A binder for this site on arsenate reductase from Nocardioides had to match a chemically mixed surface. Nonpolar side chains lay among threonines, acidic residues and backbone groups, spread across helix, strand and loop. Covering such a surface displaces water, which is favorable for hydrocarbon but costly for any polar group left without a partner.

Target sequence: MDQSASGDAPGTGLAWADVEACTLPTADRPLRVAEFDDLFTTSLRSIDQPSDTYAHLVLTGDIELAHRARRLVEAEMACCSFFTFTISEPQPGNVSLDIDVLPAHAGVLTGLLDHARAVLAAAS

Starting minibinder, 84 residues: SVLEKIEKTLKDLKTIERIMKKNFNKMLQNIRDAKAATEVMSKEEREREIEEIIKLKLKVIEEAKKEFEKKLRELEELLEELEQ

Modelled complex:
């Protein structure tokens, strides 16, 4: 039994889920948010943000990590995403995720990273 | 200062250029991957996938183009301000 309240959603989902511009079916939207939460919770190790338009995240996990991360970020970019994600895998299970946004969308990156930092801090 | 604003605007223009370059490179890589997928995809499937990828990335490029033009106009205004 899924219960969601529209007045209850401004926190963690709003940073990258300004859904007014997105045409994805409603069922896909909740799943993708959960997938980012799972990715960060299990694999995120560090965040470096040199500017308000660019961040570099390091993830570690199993040999499937890069494939899962690529599928997730490609799905996100396909939906009207404000993000340009770039995945590299220097070694198996060691994944670098670069995130770029246009200057007009710097606030969206800030929101994503505030969420990622909260997840990272909860894991320590 | 006006010089700090000019510097920021130029850095924004470089950021927009980087995003455009990354998205063009993604289109090229996806086309290479689709061309190599002959054992798992038919020719028609590969062409449809390529079309979808290009349409998607062109939306990003169009937005970046609009922001680039806006930043160029901002730069022109700042240069007028320097001339006093």

Every structure and every effect on binding described here was predicted by computation, not measured.

At the start, the binder's first helix laid Ile16 and Ile19 across the target stretch from Asp100 to Pro103, while its Arg18 and Lys22 formed salt bridges with target Asp100. The second helix reached target Ala78 and the loop from Leu102 to His105. Each candidate was made from the current lead, initially this design, and compared with it.

## Candidate 1: N23K and E67F

N23K with E67F was predicted to be strongly deleterious. Binder Asn23 had hydrogen-bonded to target Thr84, and binder Glu67 to the backbone of target Ala104. Lysine is longer than asparagine, and a phenyl ring cannot replace a carboxylate's hydrogen bond. Either could have mattered, but no reliable bound structure emerged.

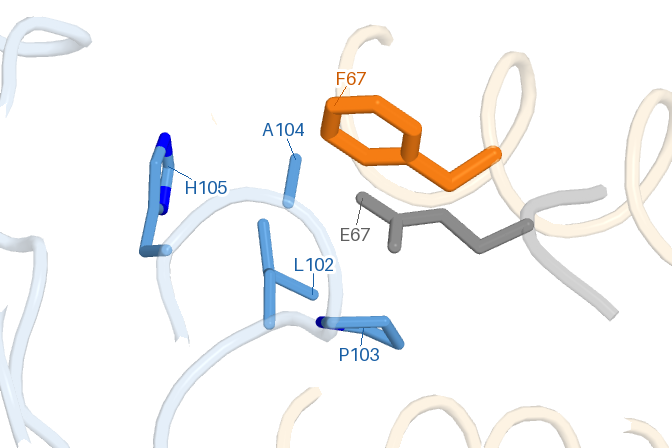
E67F near target Leu102, Pro103, Ala104 and His105, with the old side chain gray, the new one orange and target residues blue. Only one of the repeated predictions is pictured each time, with dashes for its possible hydrogen bonds; the text goes by what most predictions agree on, which may be fewer bonds.

## Candidate 2: N23T and L56M

The prediction for N23T and L56M was deleterious. The binder's shorter Thr23 lost the hydrogen bond to target Thr84, and its Met56 only grazed target Ala78, where leucine had rested. Binder Lys26 also lost its bond to the backbone of target Phe85. Preserving polar or nonpolar character was apparently insufficient without the original shape.

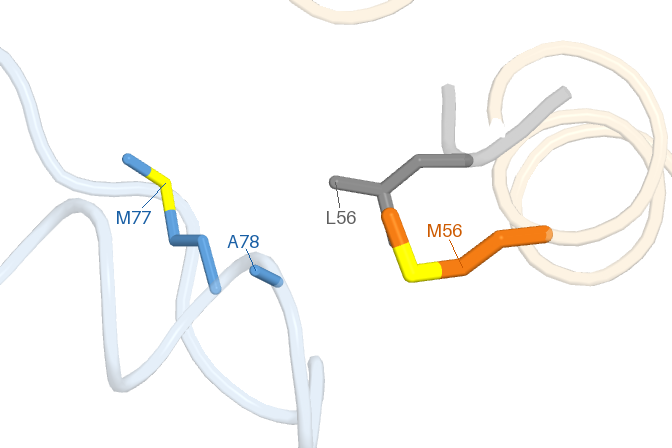
L56M beside target Met77 and Ala78.

## Candidate 3: K8Y and K26L

K8Y and K26L were predicted to be neutral and were not kept. Binder position 8 was peripheral with either residue. Binder Leu26 exchanged lysine's bond to the target Phe85 backbone for nonpolar contact with target Met77, possibly an even trade. Binder Glu67 lost its backbone hydrogen bond without evident cost.

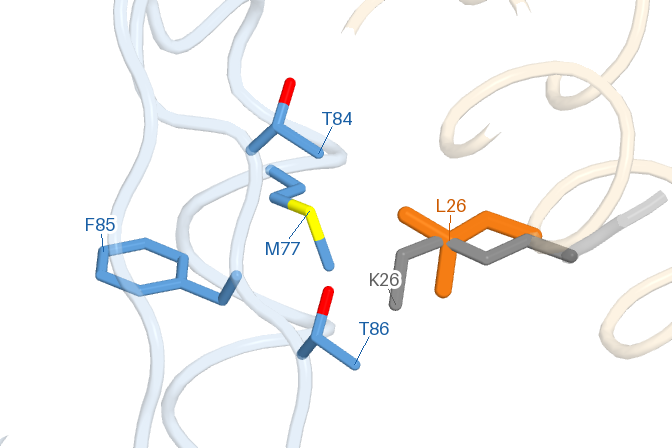
K26L with target Met77, Thr84, Phe85 and Thr86.

## Candidate 4: I16L and K71V

Combining I16L with K71V was predicted to be strongly deleterious. Binder Ile16 had covered target Leu102 and Pro103, whereas leucine, branching one carbon farther out, retained only Pro103. Binder Val71 lost lysine's faint contact with that proline. The loop may demand a precise shape, although the two effects were not separated.

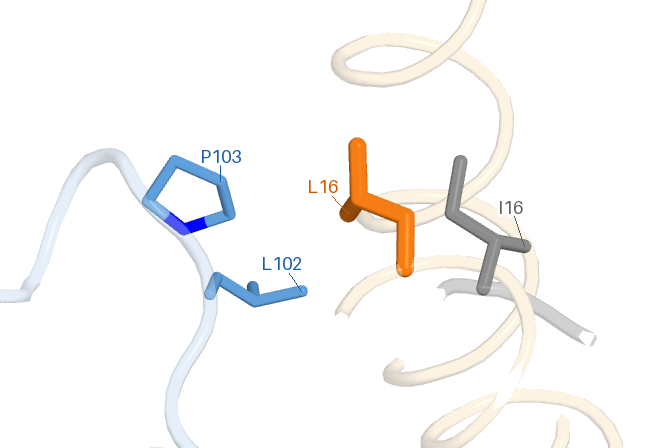
I16L against target Leu102 and Pro103.

## Candidate 5: T15M and N23Y

T15M and N23Y also gave a strongly deleterious prediction. Binder Thr15 had lain against target Thr53, and binder Asn23 had bonded to target Thr84. Larger side chains may have crowded the first helix away from the target, but the complex was too uncertain to show this.

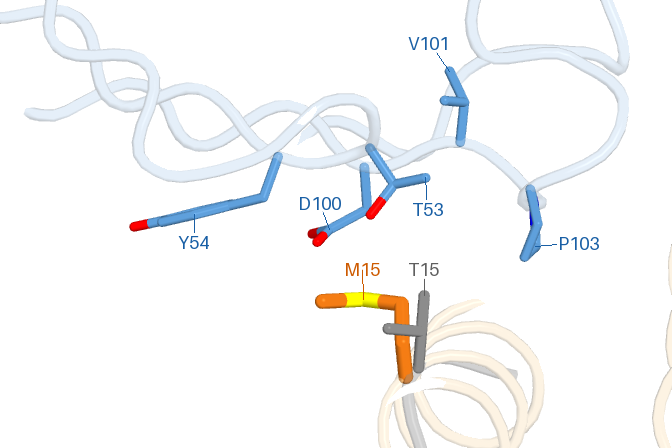
T15M near target Thr53, Tyr54, Asp100 and Pro103.

## Candidate 6: K26Q and N30D

K26Q with N30D was predicted to be beneficial, and this candidate became the current lead. Binder Gln26 preserved the hydrogen bond to the target Phe85 backbone using a neutral amide, which may cost less to desolvate than lysine. Binder position 30 had no persistent contact before or after. Elsewhere, binder Thr15 gained target Pro103 and binder Glu67 loosened from target Ala104, so no single cause stood out.

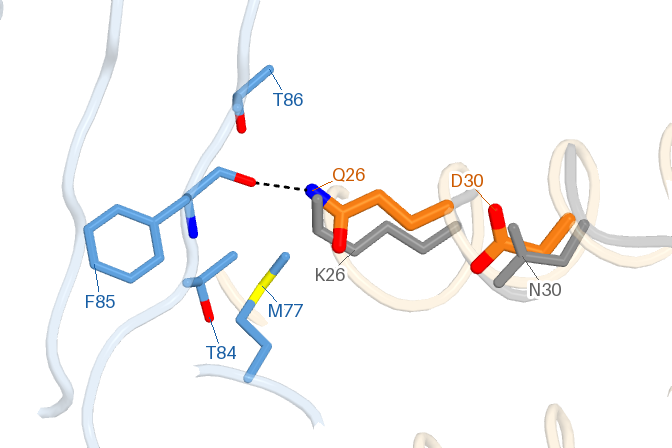
K26Q and N30D, with the old binder overlaid on the new pose, near target Met77, Thr84, Phe85 and Thr86.

## Candidate 7: D12E and I19M

D12E and I19M were predicted to be deleterious. Both longer side chains kept their target partners: Pro103 for binder Glu12, and Asp100 through Leu102 for binder Met19. Binder Glu63 lost its bond to target His105 and binder Thr15 left target Thr53, but binder Glu67 regained target Ala104. These mixed changes did not clearly explain the decline.

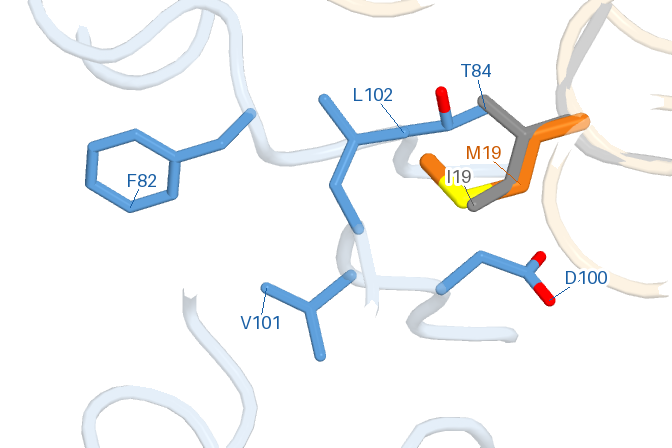
I19M among target Phe82, Thr84, Asp100, Val101 and Leu102.

## Candidate 8: I19R and E63F

For I19R with E63F, the predicted effect was strongly deleterious, and the binder could not be placed with confidence. Arginine put a charge where binder Ile19 had covered target Val101 and Leu102, plausibly a poor setting despite nearby target Asp100. Phenylalanine removed the binder carboxylate that had bonded to target His105.

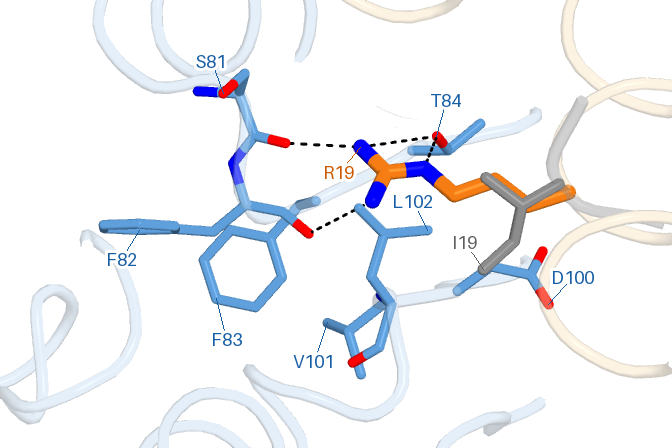
I19R with target Phe82, Thr84, Asp100, Val101 and Leu102.

## Candidate 9: I16P and K22E

The pair I16P and K22E was predicted to be strongly deleterious. Binder Pro16 lost target Pro103 and scarcely reached Leu102. Binder Glu22 lay against target Thr84 and Thr86, without lysine's salt bridge to target Asp100. The binder shifted on the target, consistent with helix distortion by proline, repulsion between acids, or both.

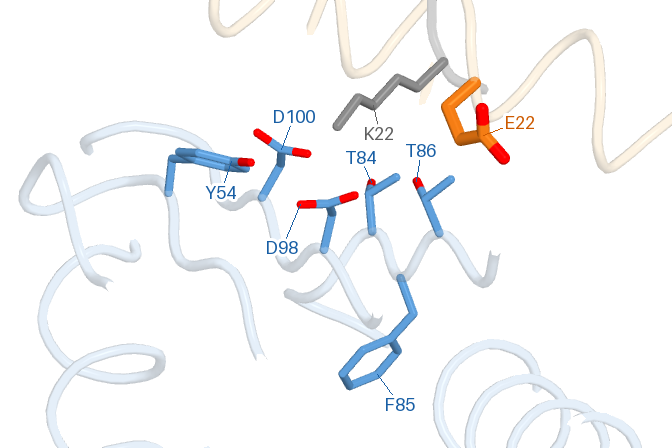
K22E near target Thr84, Thr86, Asp98 and Asp100.

## Candidate 10: N23S and L56F

N23S and L56F were strongly deleterious in the prediction. Binder Ser23, probably too short, made no bond to target Thr84. Binder Phe56 gave up leucine's contact with target Ala78 and merely brushed target Met77 and Cys80, so the larger hydrophobic group brought no closer fit.

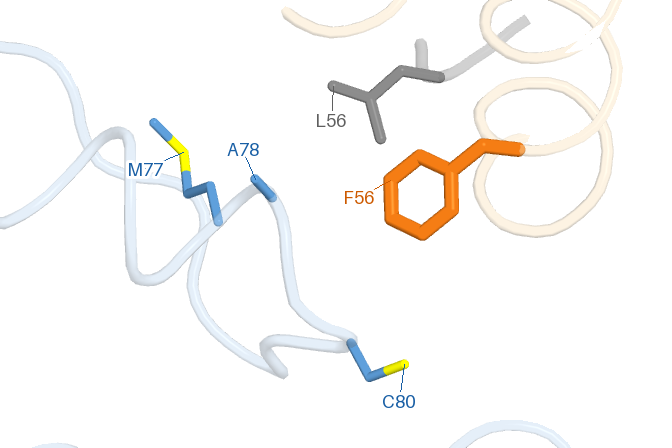
L56F beside target Met77, Ala78 and Cys80.

## Candidate 11: N23S and E63F

Paired with E63F, N23S again belonged to a candidate predicted to be strongly deleterious. Binder Ser23 only skimmed target Thr84. Binder Phe63 lay against target Leu102 and His105 but lacked glutamate's hydrogen bond to the histidine. Aromatic contact apparently could not compensate for losing a polar link on each helix.

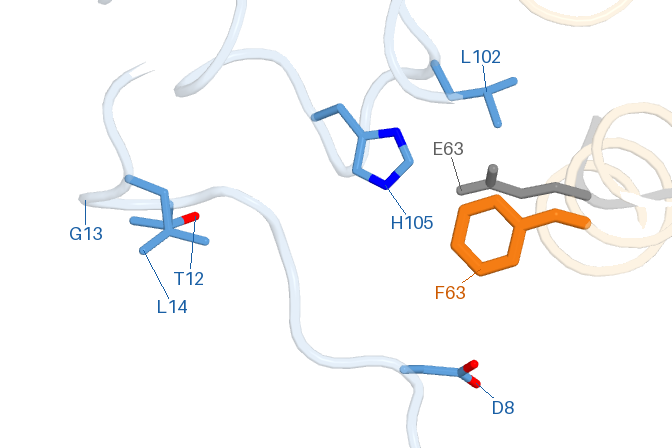
E63F with target Leu14, Leu102 and His105.

## Candidate 12: E63K and E67R

The charge reversals E63K and E67R were predicted to be strongly deleterious. Both binder glutamates had faced the target loop around Leu102, with Glu63 bonding to target His105. That loop may tolerate positive charge poorly, although no dependable complex was available to support the inference.

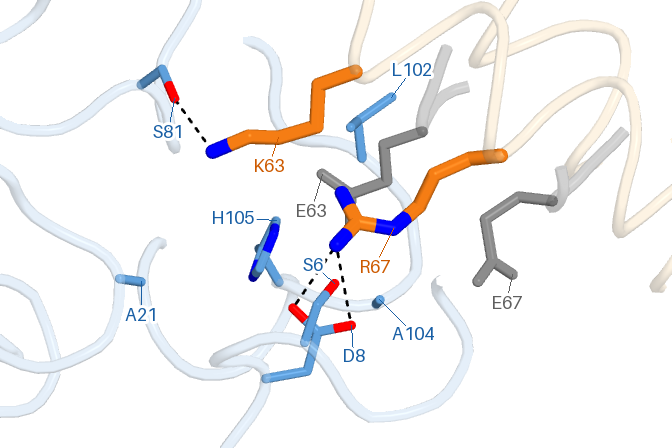
E63K and E67R near target Ser81, Leu102, Ala104 and His105.

## Candidate 13: A64S and E67D

A64S with E67D was predicted to be neutral, leaving the current lead in place. Both binder positions touched the target's Leu102 loop only lightly before and after, which may explain the tolerance. Gains elsewhere, including a bond from binder Gln26 to target Thr86, accompanied losses such as binder Arg18's salt bridge.

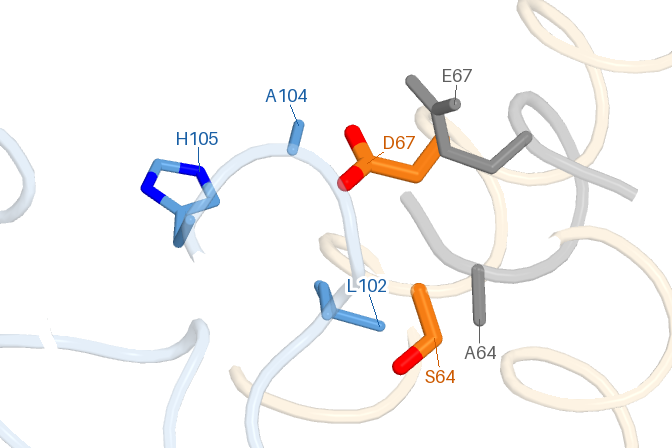
E67D and A64S beside target Leu102, Ala104 and His105.

## Candidate 14: K59F and E67P

A strongly deleterious effect was predicted for K59F and E67P. Binder Phe59 found target Leu14, where lysine had lacked a regular partner, but the binder moved and its Glu63 lost target Leu102 and His105. Binder Pro67 made no lasting contact and, lacking a backbone amide hydrogen, may have disturbed the second helix.

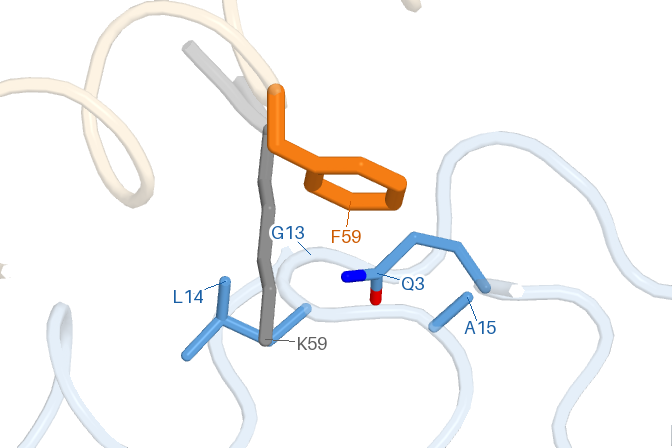
K59F near target Gln3, Gly13, Leu14 and Ala15.

## Candidate 15: Q26Y and E63Y

Q26Y and E63Y were predicted to be deleterious. Binder Tyr63 kept a hydrogen bond to target His105 and extended its contacts to target Ser81 and Phe82. Binder Tyr26 leaned on target Thr86 but surrendered the bond to the Phe85 backbone. That loss may have outweighed the added surface, though neither tyrosine was tested alone.

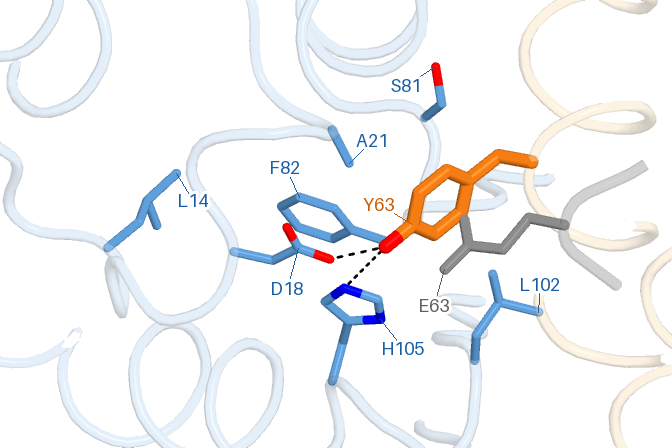
E63Y among target Ser81, Phe82, Leu102 and His105.

## Candidate 16: A34V and K57R

The prediction for A34V with K57R was beneficial, and both entered the current lead. Binder position 34 stayed out of contact. Binder Lys57 had hardly reached target Met77, whereas arginine lay along it and hydrogen-bonded to the target Phe85 backbone, taking over from binder Gln26.

Nearby, binder Leu56 gained target Glu74 and binder Lys59 bonded to the target Ala78 backbone, although binder Glu63 lost its bond to target His105. Arginine's reach and broad donor group plausibly helped seat the second helix, but a contribution from valine could not be excluded.

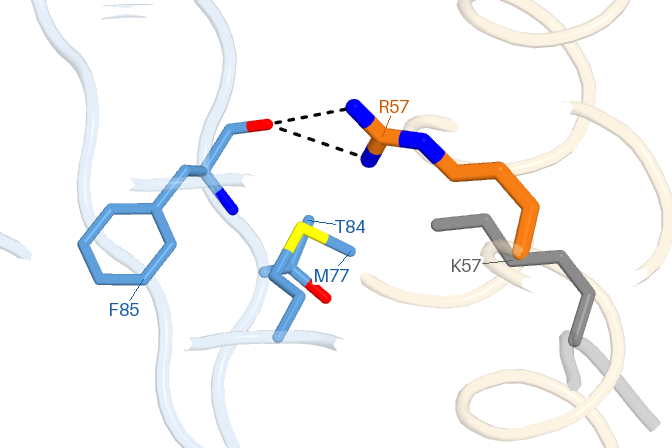
K57R with target Met77, Thr84 and Phe85.

## Candidate 17: A36G and E39D

A36G and E39D were predicted to be neutral and were not carried forward. Binder position 36, in the first helix, and position 39, in the connecting loop, had no sustained target contact before or after, consistent with the lack of effect.

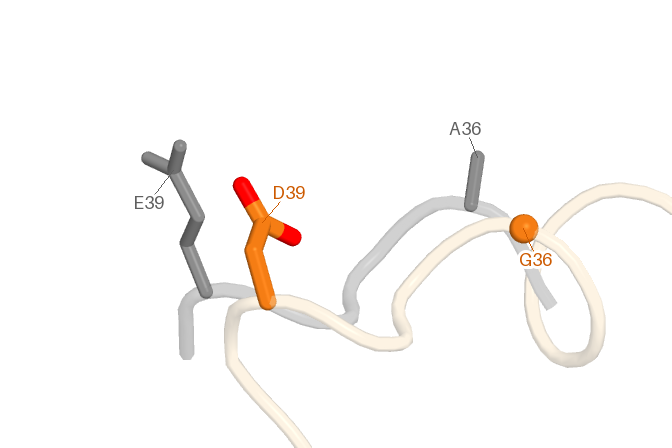
A36G and E39D, with no target residue near enough to draw.

## Candidate 18: I16F and E67L

Together, I16F and E67L were predicted to be deleterious. Binder Phe16 still covered target Leu102 and Pro103. Binder Leu67 retained target Leu102 but forfeited the hydrogen bonds that glutamate made, in the current lead, to target His105 and the Ala104 backbone. Binder Val60 and Ala64 also lost contacts, suggesting that a looser second helix outweighed gains along the first.

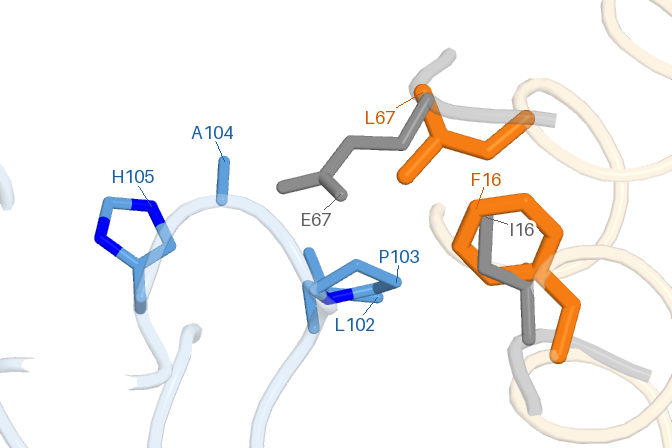
E67L and I16F around target Leu102, Pro103, Ala104 and His105.

## Candidate 19: L28K and I61H

L28K with I61H was predicted to be beneficial and became the current lead. Neither binder position engaged the target consistently, before or after. Elsewhere, binder Lys22 gained a salt bridge to target Asp98, and binder Gln26 met target Thr86 and bonded to the Ile87 backbone, while binder Asn23 lost its bond to target Thr84. The binder's helices may have settled differently, but the contacts offered no direct explanation.

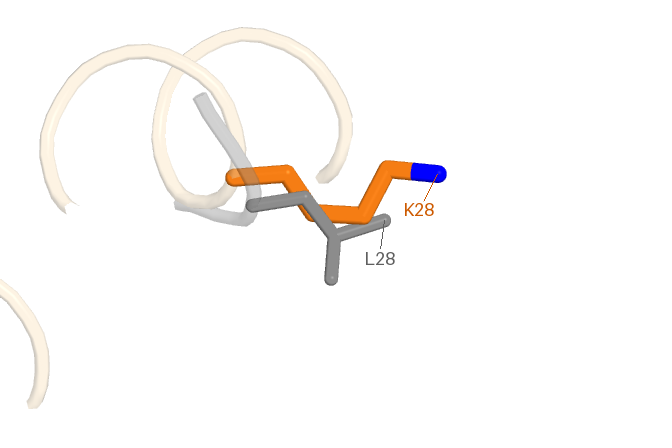
L28K, with no target residue close enough to show.

## What the site asked of a binder

Candidate 19 was the best design overall, carrying K26Q, L28K, N30D, A34V, K57R and I61H. It was predicted to be far better than the start, and its interface was modelled with confidence.

Final sequence: SVLEKIEKTLKDLKTIERIMKKNFNQMKQDIRDVKAATEVMSKEEREREIEEIIKLRLKVHEEAKKEFEKKLRELEELLEELEQ

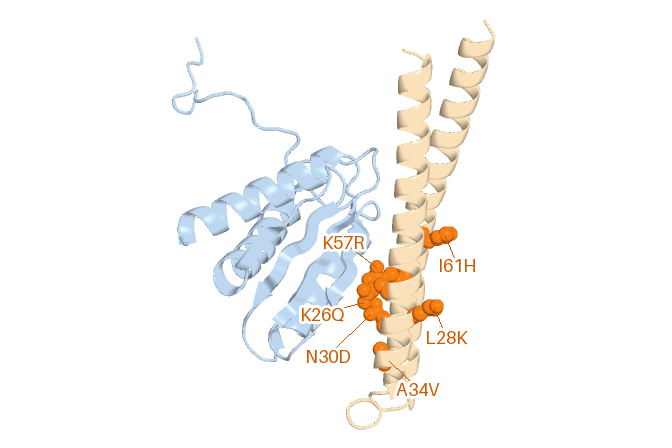
The final complex, with the target pale blue, the binder pale orange and side chains that differ from the start as orange spheres.

The predictions favored compact aliphatic side chains at the nonpolar patches: binder Ile16 and Ile19 around target Leu102, and binder Leu56 and Val60 around target Met77. They favored long hydrogen-bond donors facing the target backbone, with binder Gln26, Arg57 and Lys59 reaching target Ile87, Phe85 and Ala78, respectively. Binder Lys22 paired with target Asp98 and Asp100, while binder Glu63 and Glu67 lay against target Leu102, the latter also bonding to target His105. Binder Asp30 paired with target Arg70, though it and binder Glu49 remained near the like-charged target Glu74.

The predictions disfavored proline within the helices, charge reversal at binder position 22 or at 63 and 67, aromatic rings at 63, and reshaping of 16, 19 or 56. Every candidate that replaced binder Asn23 also fared worse, even though its hydrogen bond was absent from the final model. Because mutations came in pairs, these preferences remained inferences. Taken together, they favored a close nonpolar fit surrounded by well-matched polar groups over added bulk.